The target is an anti-sigma factor antagonist from Gammaproteobacteria.

Target sequence: MTIQSQLDTSNKQLTIHVGQRFDFRVHREFRDCYTSTDGANSTYVINLENTTYMDSSALGMLLLLREHSGGETSRLILRKVKPELMKILRISNFDQLFTIENG

Starting nanobody, numbered sequentially along the chain: QVQLVESGGGLVQVGGSLRLSCVVSGSVPNIRAIGWYRQAPGKRREMVADILRDGKTIYAGSVKGRFTISRDNAKKTSYLQMNNVKPEDTGVYYCRLLGTYEYWGQGTQVTVSS

Co-folded model of the target and the binder:
């Protein structure tokens, strides 16, 4: 599986682990991790420690999760983002839409 | 450099009250949430309360009705009012802030004694 998730109901947190590639091929798996969760009251952590590639479809998938989780009130944290992917996020202004774990 | 500094921890008797403060120093644009977590010895860190950009509050079930989170944007300060404390509330309380980055304070010890 290129997508794995862990739900912590006591902390109202869902962690989604993305594999090496974050692109359209994982669209269904990614969506299925969160669609049944209570977005307005949950924190979402996207672990990118193993992710070395991401494209515009991945950005779209993150935007859909952001809308599920409350838009401007969303608690969506991107963790362990590699420098190359960080450049993509900054060029697209996604660092203004999401929280990035600092170190 | 952003820093979160907690204060107000200490010894409190069962059933008593304590107020924790978290002061944010430095510039943090786009704050989405500021909240409190706690960690008892030998346990994982757990969420206590969050206050979101729009003012919505979210509480752990174990503290709902007893604890109140608030903030003062002018002072860049978040507060956790702890009422009717129980022994289970003992632990290190950490301030967490979600902006462009996730920031944590160093923690303040709360000890509930009988």
């Amino acid at each position: 599986m290129t997508i794995q998730s862990q739900l912590d109901t006591s902390n109202k947190q869902l962690t989604i682990h993305v594999g090496q590639r974050f692109d359209f091929r994982v669209h269904r798996e990614f969506r299925d991790c969160y669609t049944s969760t209570d977005g307005a009251n949950s924190t979402y952590v996207i672990n990118l420690e193993n992710t070395t590639y991401m494209d515009s479809s991945a950005l779209g998938m993150l935007l859909l999760l952001r809308e599920h989780s409350g838009g401007e009130t969303s608690r969506l944290i991107l963790r362990k983002v590699k420098p190359e992917l960080m450049k993509i996020l900054r060029i697209s202004n996604f660092d203004q839409l999401f929280t990035i774990e600092n170190g | 450099q952003v820093q979160l500094v907690e204060s107000g921890g200490g010894l409190v008797q069962v059933g008593g009250s304590l107020r924790l403060s978290c002061v944010v120093s430095g510039s943090v644009p786009n704050i989405r949430a500021i909240g409190w977590y706690r960690q008892a010895p030998g346990k994982r860190r757990e969420m206590v309360a969050d206050i979101l950009r729009d003012g919505k509050t979210i509480y752990a079930g174990s503290v709902k009705g007893r604890f109140t989170i608030s903030r003062d944007n002018a002072k860049k300060t978040s507060y956790l009012q702890m009422n009717n404390v129980k022994p289970e509330d003992t632990g290190v309380y950490y301030c967490r802030l979600l902006g462009t980055y996730e920031y944590w304070g160093q923690g303040t010890q709360v000890t509930v004694s009988s």

Every structure and binding effect described here is predicted by computation, not measured.

## Design 1

What happens when the nanobody takes R to K at position 32 in CDR1 and T to N at position 100 in CDR3?

Predicted affinity increases, making this the incumbent, the design that subsequent mutations build on. R32 lay against target L97 and F98 and hydrogen-bonded to F98 and T99, whereas K32 only grazes that area. N100 keeps the backbone hydrogen bond to target I100 but loses T100's contact with target D95. Elsewhere, binder N30 gains a hydrogen bond to target Q96's backbone, and binder M47 and I58 meet target K12. These gains may outweigh the losses, though neither mutation can be credited alone.

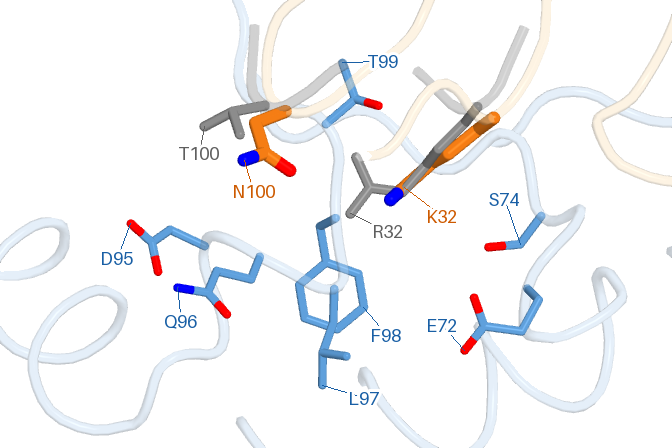
R to K at 32 and T to N at 100 near target D95 to T99, with old side chains gray, new ones orange and target residues blue. These views use one predicted model apiece and draw its polar contacts as dashes; some don't hold up in repeat predictions, and the text doesn't count them.

## Design 2

How does the binder fare with I to F at position 31, D to N at position 54 and N to T at position 100?

It is superior by the score and becomes the incumbent. The contacts offer little explanation: residue 31 has no stable partner in either form, residue 54 in CDR2 still rests on target T73, and residue 100 keeps its backbone bond. Binder N30 now also packs against target Q96.

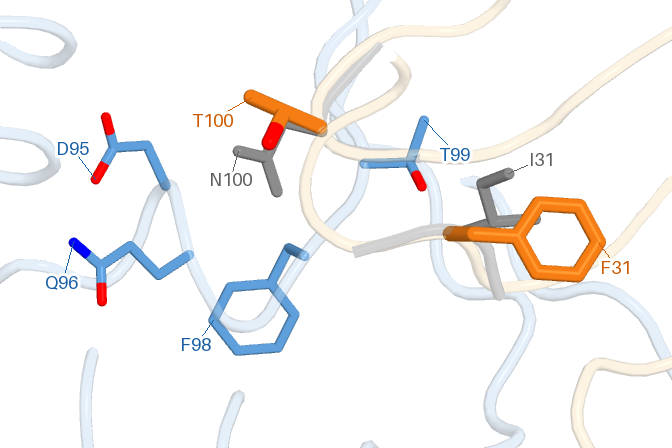
N to T at 100 and I to F at 31, with target D95, Q96, F98 and T99.

## Design 3

What does N to D at position 54 do on its own?

It is expected to reduce affinity sharply, so N54 stays. The binder adopts another pose, with D54 forming a salt bridge to target R66 instead of resting on T73. The charge may favor a competing arrangement in this background, although earlier designs held D54 against T73.

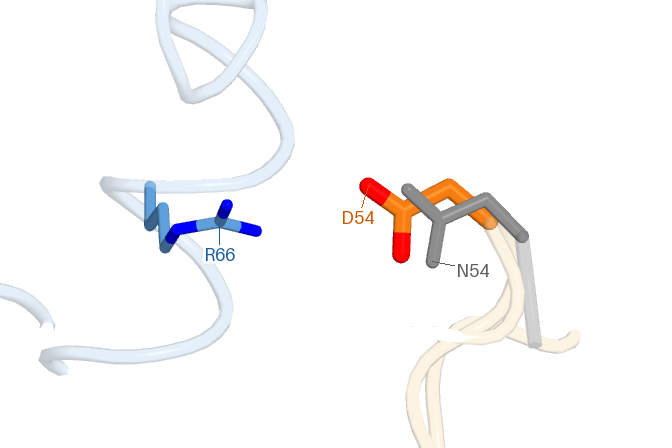
N to D at 54 near target R66, with the old binder overlaid on the new pose.

## Design 4

What follows from N to S at position 30, D to E at position 50 and L to Q at position 52?

Predicted affinity decreases steeply, and no reliable pose emerges. In the incumbent, N30 touches target Q96, while D50 forms a salt bridge with target R75 and L52 packs against that same arginine. A longer acid and a polar replacement for leucine could both disturb this grip.

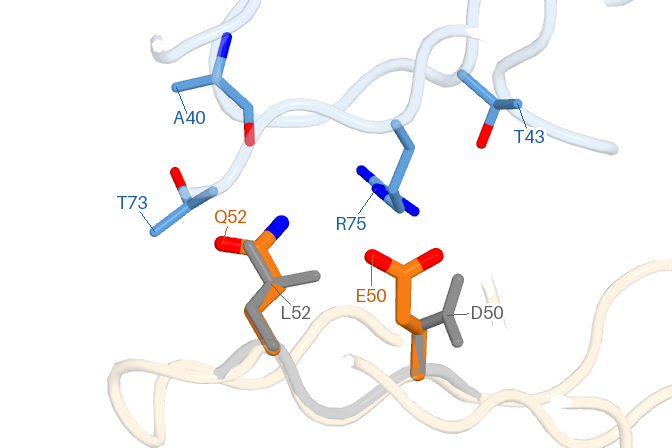
L to Q at 52 and D to E at 50, on the incumbent's pose near target T43, T73 and R75.

## Design 5

How does K to Y at position 32 compare with the incumbent?

It is far inferior by the score, with no dependable placement on the target. K32 hydrogen-bonds to the backbone of target L97, despite lying near the like charge of target R66. Tyrosine removes that repulsion, but its rigid ring probably cannot reproduce lysine's flexible reach.

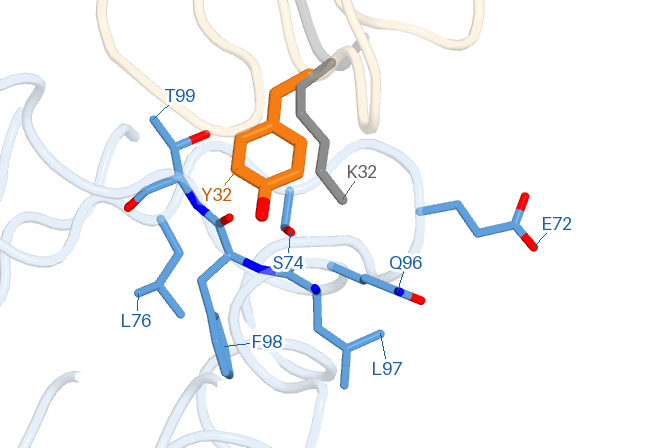
K to Y at 32, on the incumbent's pose near target E72, Q96 and L97.

## Design 6

What is the effect of D to G at position 50?

This mutation is expected to reduce affinity greatly, and the pose becomes uncertain. Glycine has no side chain to pair with target R75, so the result suggests that D50's salt bridge helps anchor the binder.

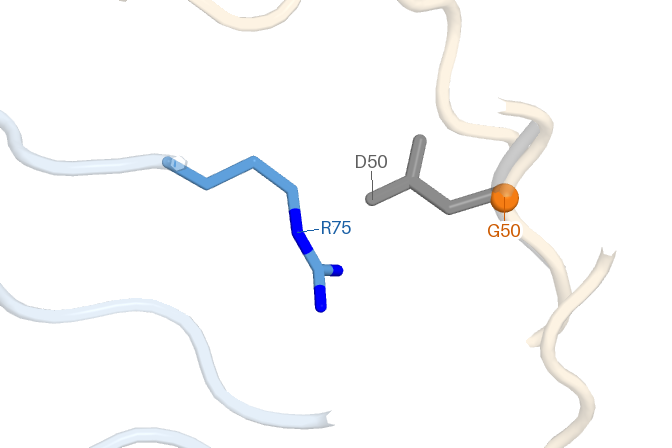
D to G at 50, on the incumbent's pose beside target R75.

## Design 7

Where do K to N at position 56, I to L at position 58 and Y to D at position 59 leave the binder?

They leave it far inferior by the score, without a trustworthy pose. In the incumbent's CDR2, K56 hydrogen-bonds to target N41 and the backbone of A40, I58 sits against target K12 and N41, and Y59's backbone bonds to K12. Asparagine may be too short to replace lysine, but the three effects cannot be separated here.

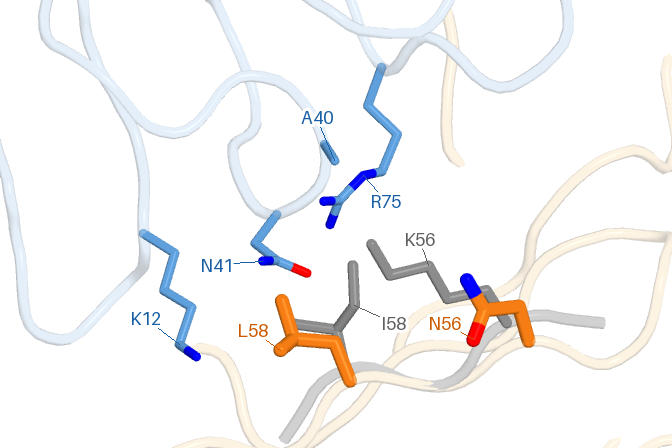
I to L at 58 and K to N at 56, on the incumbent's pose near target K12, A40 and N41.

## Design 8

What about I to L at position 58 with Y to N at position 59?

Again predicted affinity decreases heavily, and the complex is poorly defined even with K56 retained. Leucine's different branching might fit less well against target K12 and N41, or losing the tyrosine ring might unsettle the backbone that bonds to K12.

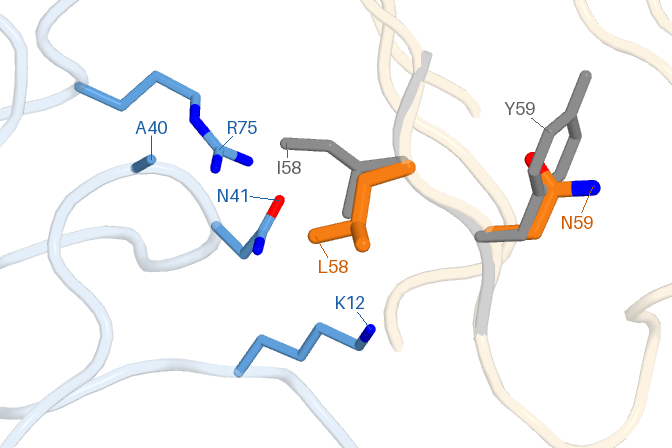
I to L at 58 and Y to N at 59, on the incumbent's pose near target K12 and N41.

## Design 9

What comes of L to M at position 52, Y to F at position 59 and Y to L at position 101?

The trio is expected to reduce affinity severely, and no convincing pose is found. Previously L52 lay against target R75, Y59 bonded through its backbone to target K12, and Y101 covered target I100 and N102. All three replacements are hydrophobic, so hydrophobicity alone appears insufficient at one or more of these sites.

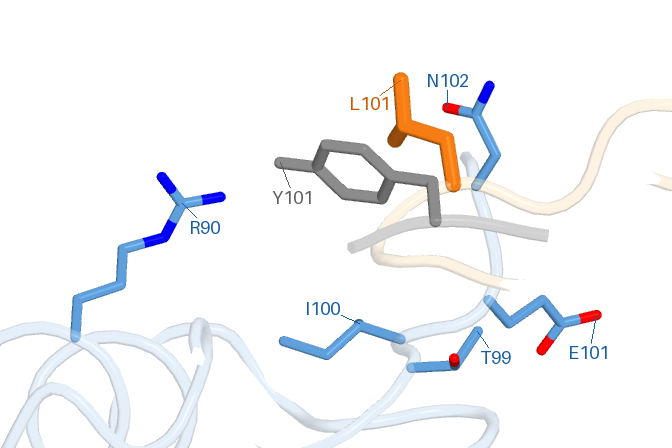
Y to L at 101, on the incumbent's pose near target I100 and N102.

## Design 10

How do P to L at position 29, K to R at position 32 and E to Y at position 102 perform?

The design is much inferior by the score and cannot be placed reliably. P29 had no lasting target contact, though proline may shape CDR1. K32 bonded to target L97's backbone, and E102 in CDR3 formed a salt bridge with target R79. Arginine at 32 did engage the target in the starting design, and the cause here is unresolved.

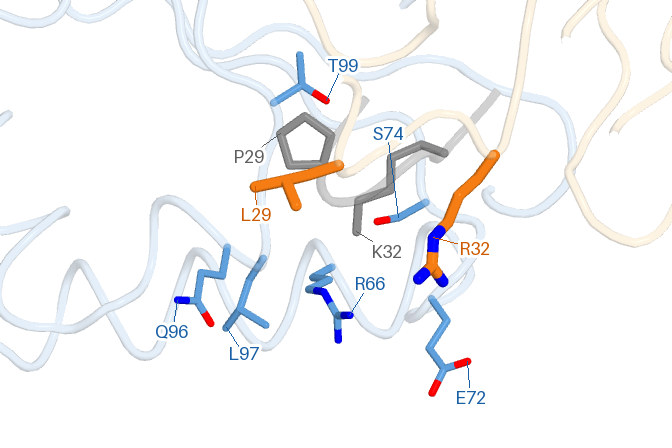
K to R at 32 and P to L at 29, on the incumbent's pose near target R66, E72 and L97.

## Design 11

What results from D to E at position 50 plus Y to N at position 101?

Predicted affinity decreases greatly as the binder shifts to a different pose. E50 pairs with target R66, where D50 paired with R75, and N101 makes no steady contact, where Y101 lay on target I100 and N102. Either the longer acid or the missing ring could drive the shift.

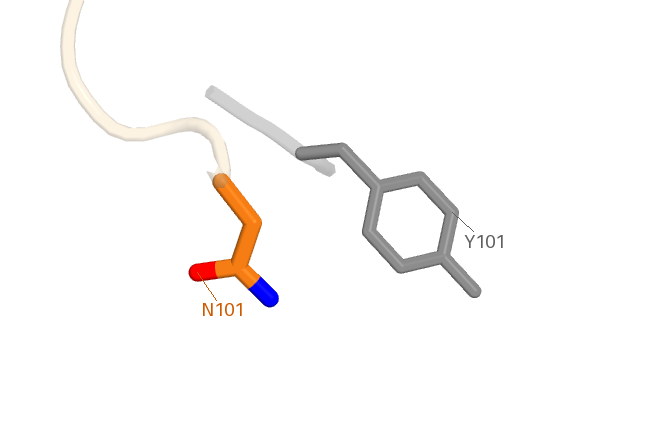
Y to N at 101, with the old binder overlaid on the new pose.

## Design 12

How does the binder respond to D to Q at position 50?

A large decrease in predicted affinity follows, with no credible pose. Glutamine can hydrogen-bond, but it is neutral and longer than aspartate. Together with the glycine and glutamate variants, this suggests that target R75 is best met by a short, negatively charged side chain.

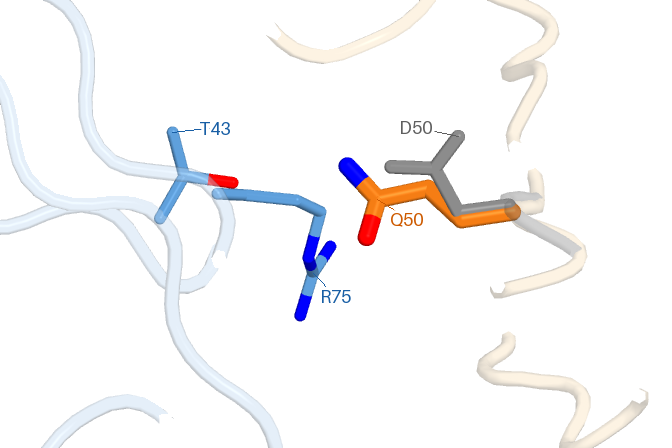
D to Q at 50, on the incumbent's pose near target T43 and R75.

## Design 13

What is predicted for R to T at position 53, Y to S at position 59 and E to N at position 102?

They are expected to reduce affinity drastically, leaving the pose unresolved. R53 only brushed target E72 and T73, though its charge may complement the glutamate. The design also alters the residue whose backbone bonds to target K12 and removes the charge paired with target R79, so no single cause stands out.

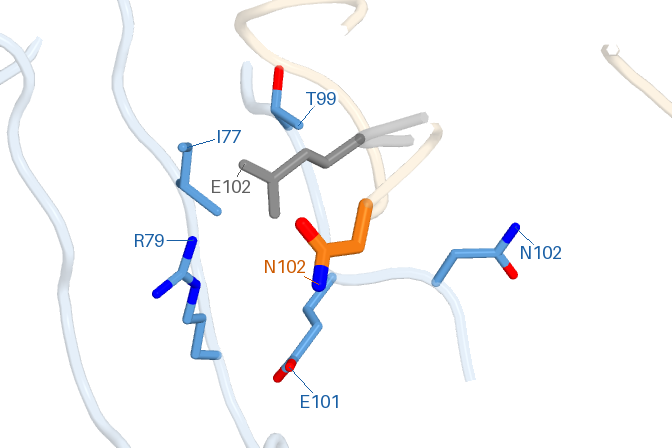
E to N at 102, on the incumbent's pose near target I77 and R79.

## Design 14

How do N to T at position 54 and L to V at position 98 compare with the incumbent?

The pair is far inferior by the score, and its position on the target is uncertain. N54 rested on target T73, and L98 in CDR3 reached target R75 and I77. The shorter valine may leave a gap there, while threonine's branching may suit the CDR2 turn poorly.

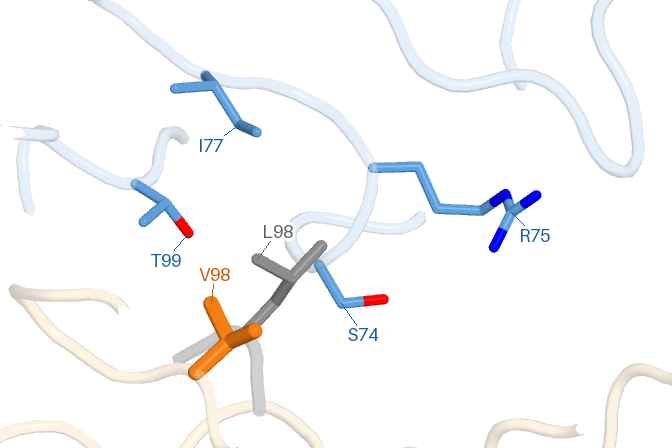
L to V at 98, with target S74, R75, I77 and T99.

## Design 15

What happens with R to S at position 53 and Y to G at position 59?

Predicted affinity decreases sharply, with no well-supported pose. Serine probably falls short of target E72 and T73, which R53 touched lightly. Glycine could still make Y59's backbone bond to target K12, but its flexibility may loosen that segment.

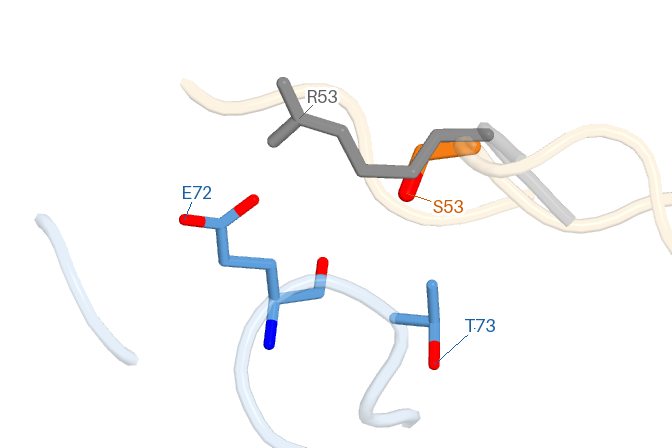
R to S at 53, on the incumbent's pose near target E72 and T73.

## Design 16

What does Y to D at position 59 do alone?

By itself it is expected to reduce affinity greatly, and the binder finds no reliable pose. Y59's bond to target K12 uses only the backbone, so the contacts do not explain this directly. The tyrosine may support the nanobody's own structure, which could also contribute to the losses in designs 7, 8, 9, 13 and 15.

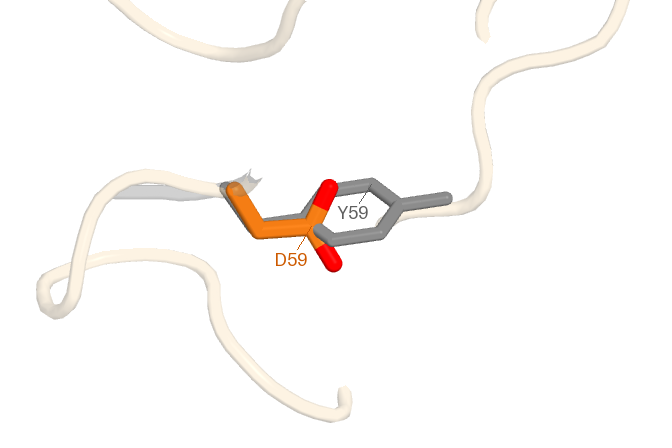
Y to D at 59, on the incumbent's pose.

## Design 17

What is the effect of E to P at position 102?

The design is much inferior by the score and docks differently. E102's salt bridge with target R79 disappears, and P102 finds no steady partner. Proline also restricts the backbone and lacks an amide hydrogen, which may hinder CDR3 from lying along the target's strand.

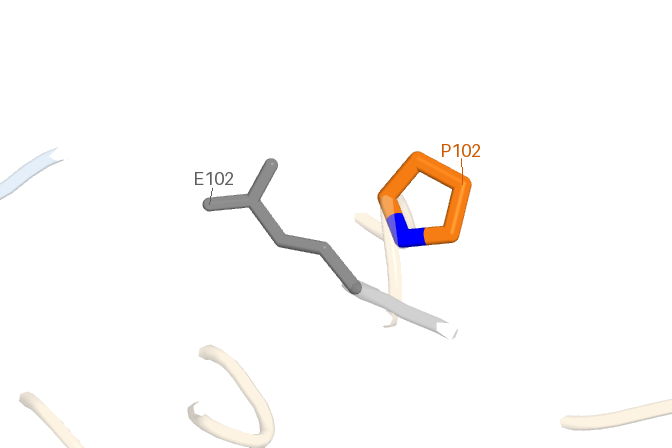
E to P at 102, with the old binder overlaid on the new pose.

## Design 18

And what of E to L at position 102?

This mutation is expected to enhance affinity, and the design becomes the incumbent. L102 gives up the salt bridge to target R79 but packs against target I77 and E101 and forms a backbone hydrogen bond with target I100. Binder L98 also gains contact with target T99. Nonpolar packing and strand pairing appear to be worth more than the charge pair, so proline's problem was probably not just the lost charge.

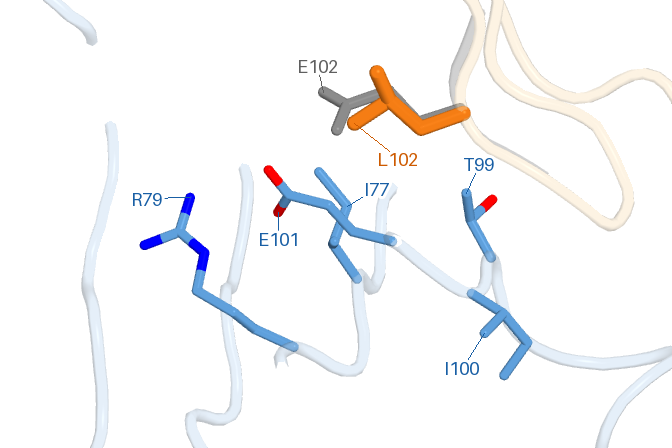
E to L at 102, with target I77, R79, I100 and E101.

## Design 19

What follows from K to H at position 32 and T to Y at position 100?

Predicted affinity decreases steeply and no clear pose remains, so the incumbent stands. K32 bonded to target L97's backbone, which the shorter histidine may not reach. T100 touched target D95 and paired its backbone with target I100, an arrangement that a bulky tyrosine could crowd. Either mutation could be responsible.

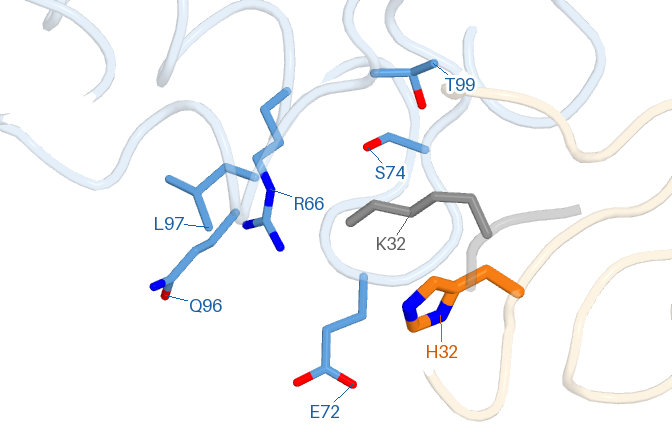
K to H at 32, on the incumbent's pose near target E72, Q96 and L97.

## What the predictions favor

Design 18 is the best overall, far superior to the start by the score and with a confidently predicted interface. It carries I to F at position 31, R to K at position 32, D to N at position 54 and E to L at position 102.

Final sequence: QVQLVESGGGLVQVGGSLRLSCVVSGSVPNFKAIGWYRQAPGKRREMVADILRNGKTIYAGSVKGRFTISRDNAKKTSYLQMNNVKPEDTGVYYCRLLGTYLYWGQGTQVTVSS

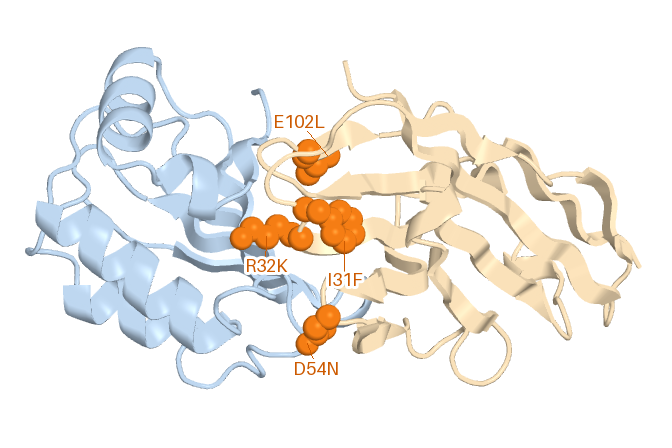
The final complex, with the target pale blue, the binder pale orange and side chains that differ from the start as orange spheres.

The predictions favor a CDR3 that lies along the target strand from T99 to E101, with backbone hydrogen bonds from binder G99, T100 and L102. Binder L98 and L102 supply nonpolar cover for target I77, and Y101 rests on target I100. Target R75 is best served by a short acid, binder D50, surrounded by A33, L52 and L98.

Around this core, the modelled interface favors a flexible lysine at binder position 32 for target L97's backbone and a neutral asparagine at 54 against target T73. Binder K56 and I58 engage target N41, while framework M47 meets target N11 and K12 and framework R44 pairs with target D8. Tyrosine is worth keeping at binder position 59.

The clearest things to avoid in the binder, each tested alone, are glycine or glutamine at 50, tyrosine at 32, aspartate at 54 or 59, and proline at 102. The other unfavorable substitutions came in groups, so their individual predicted costs remain unknown.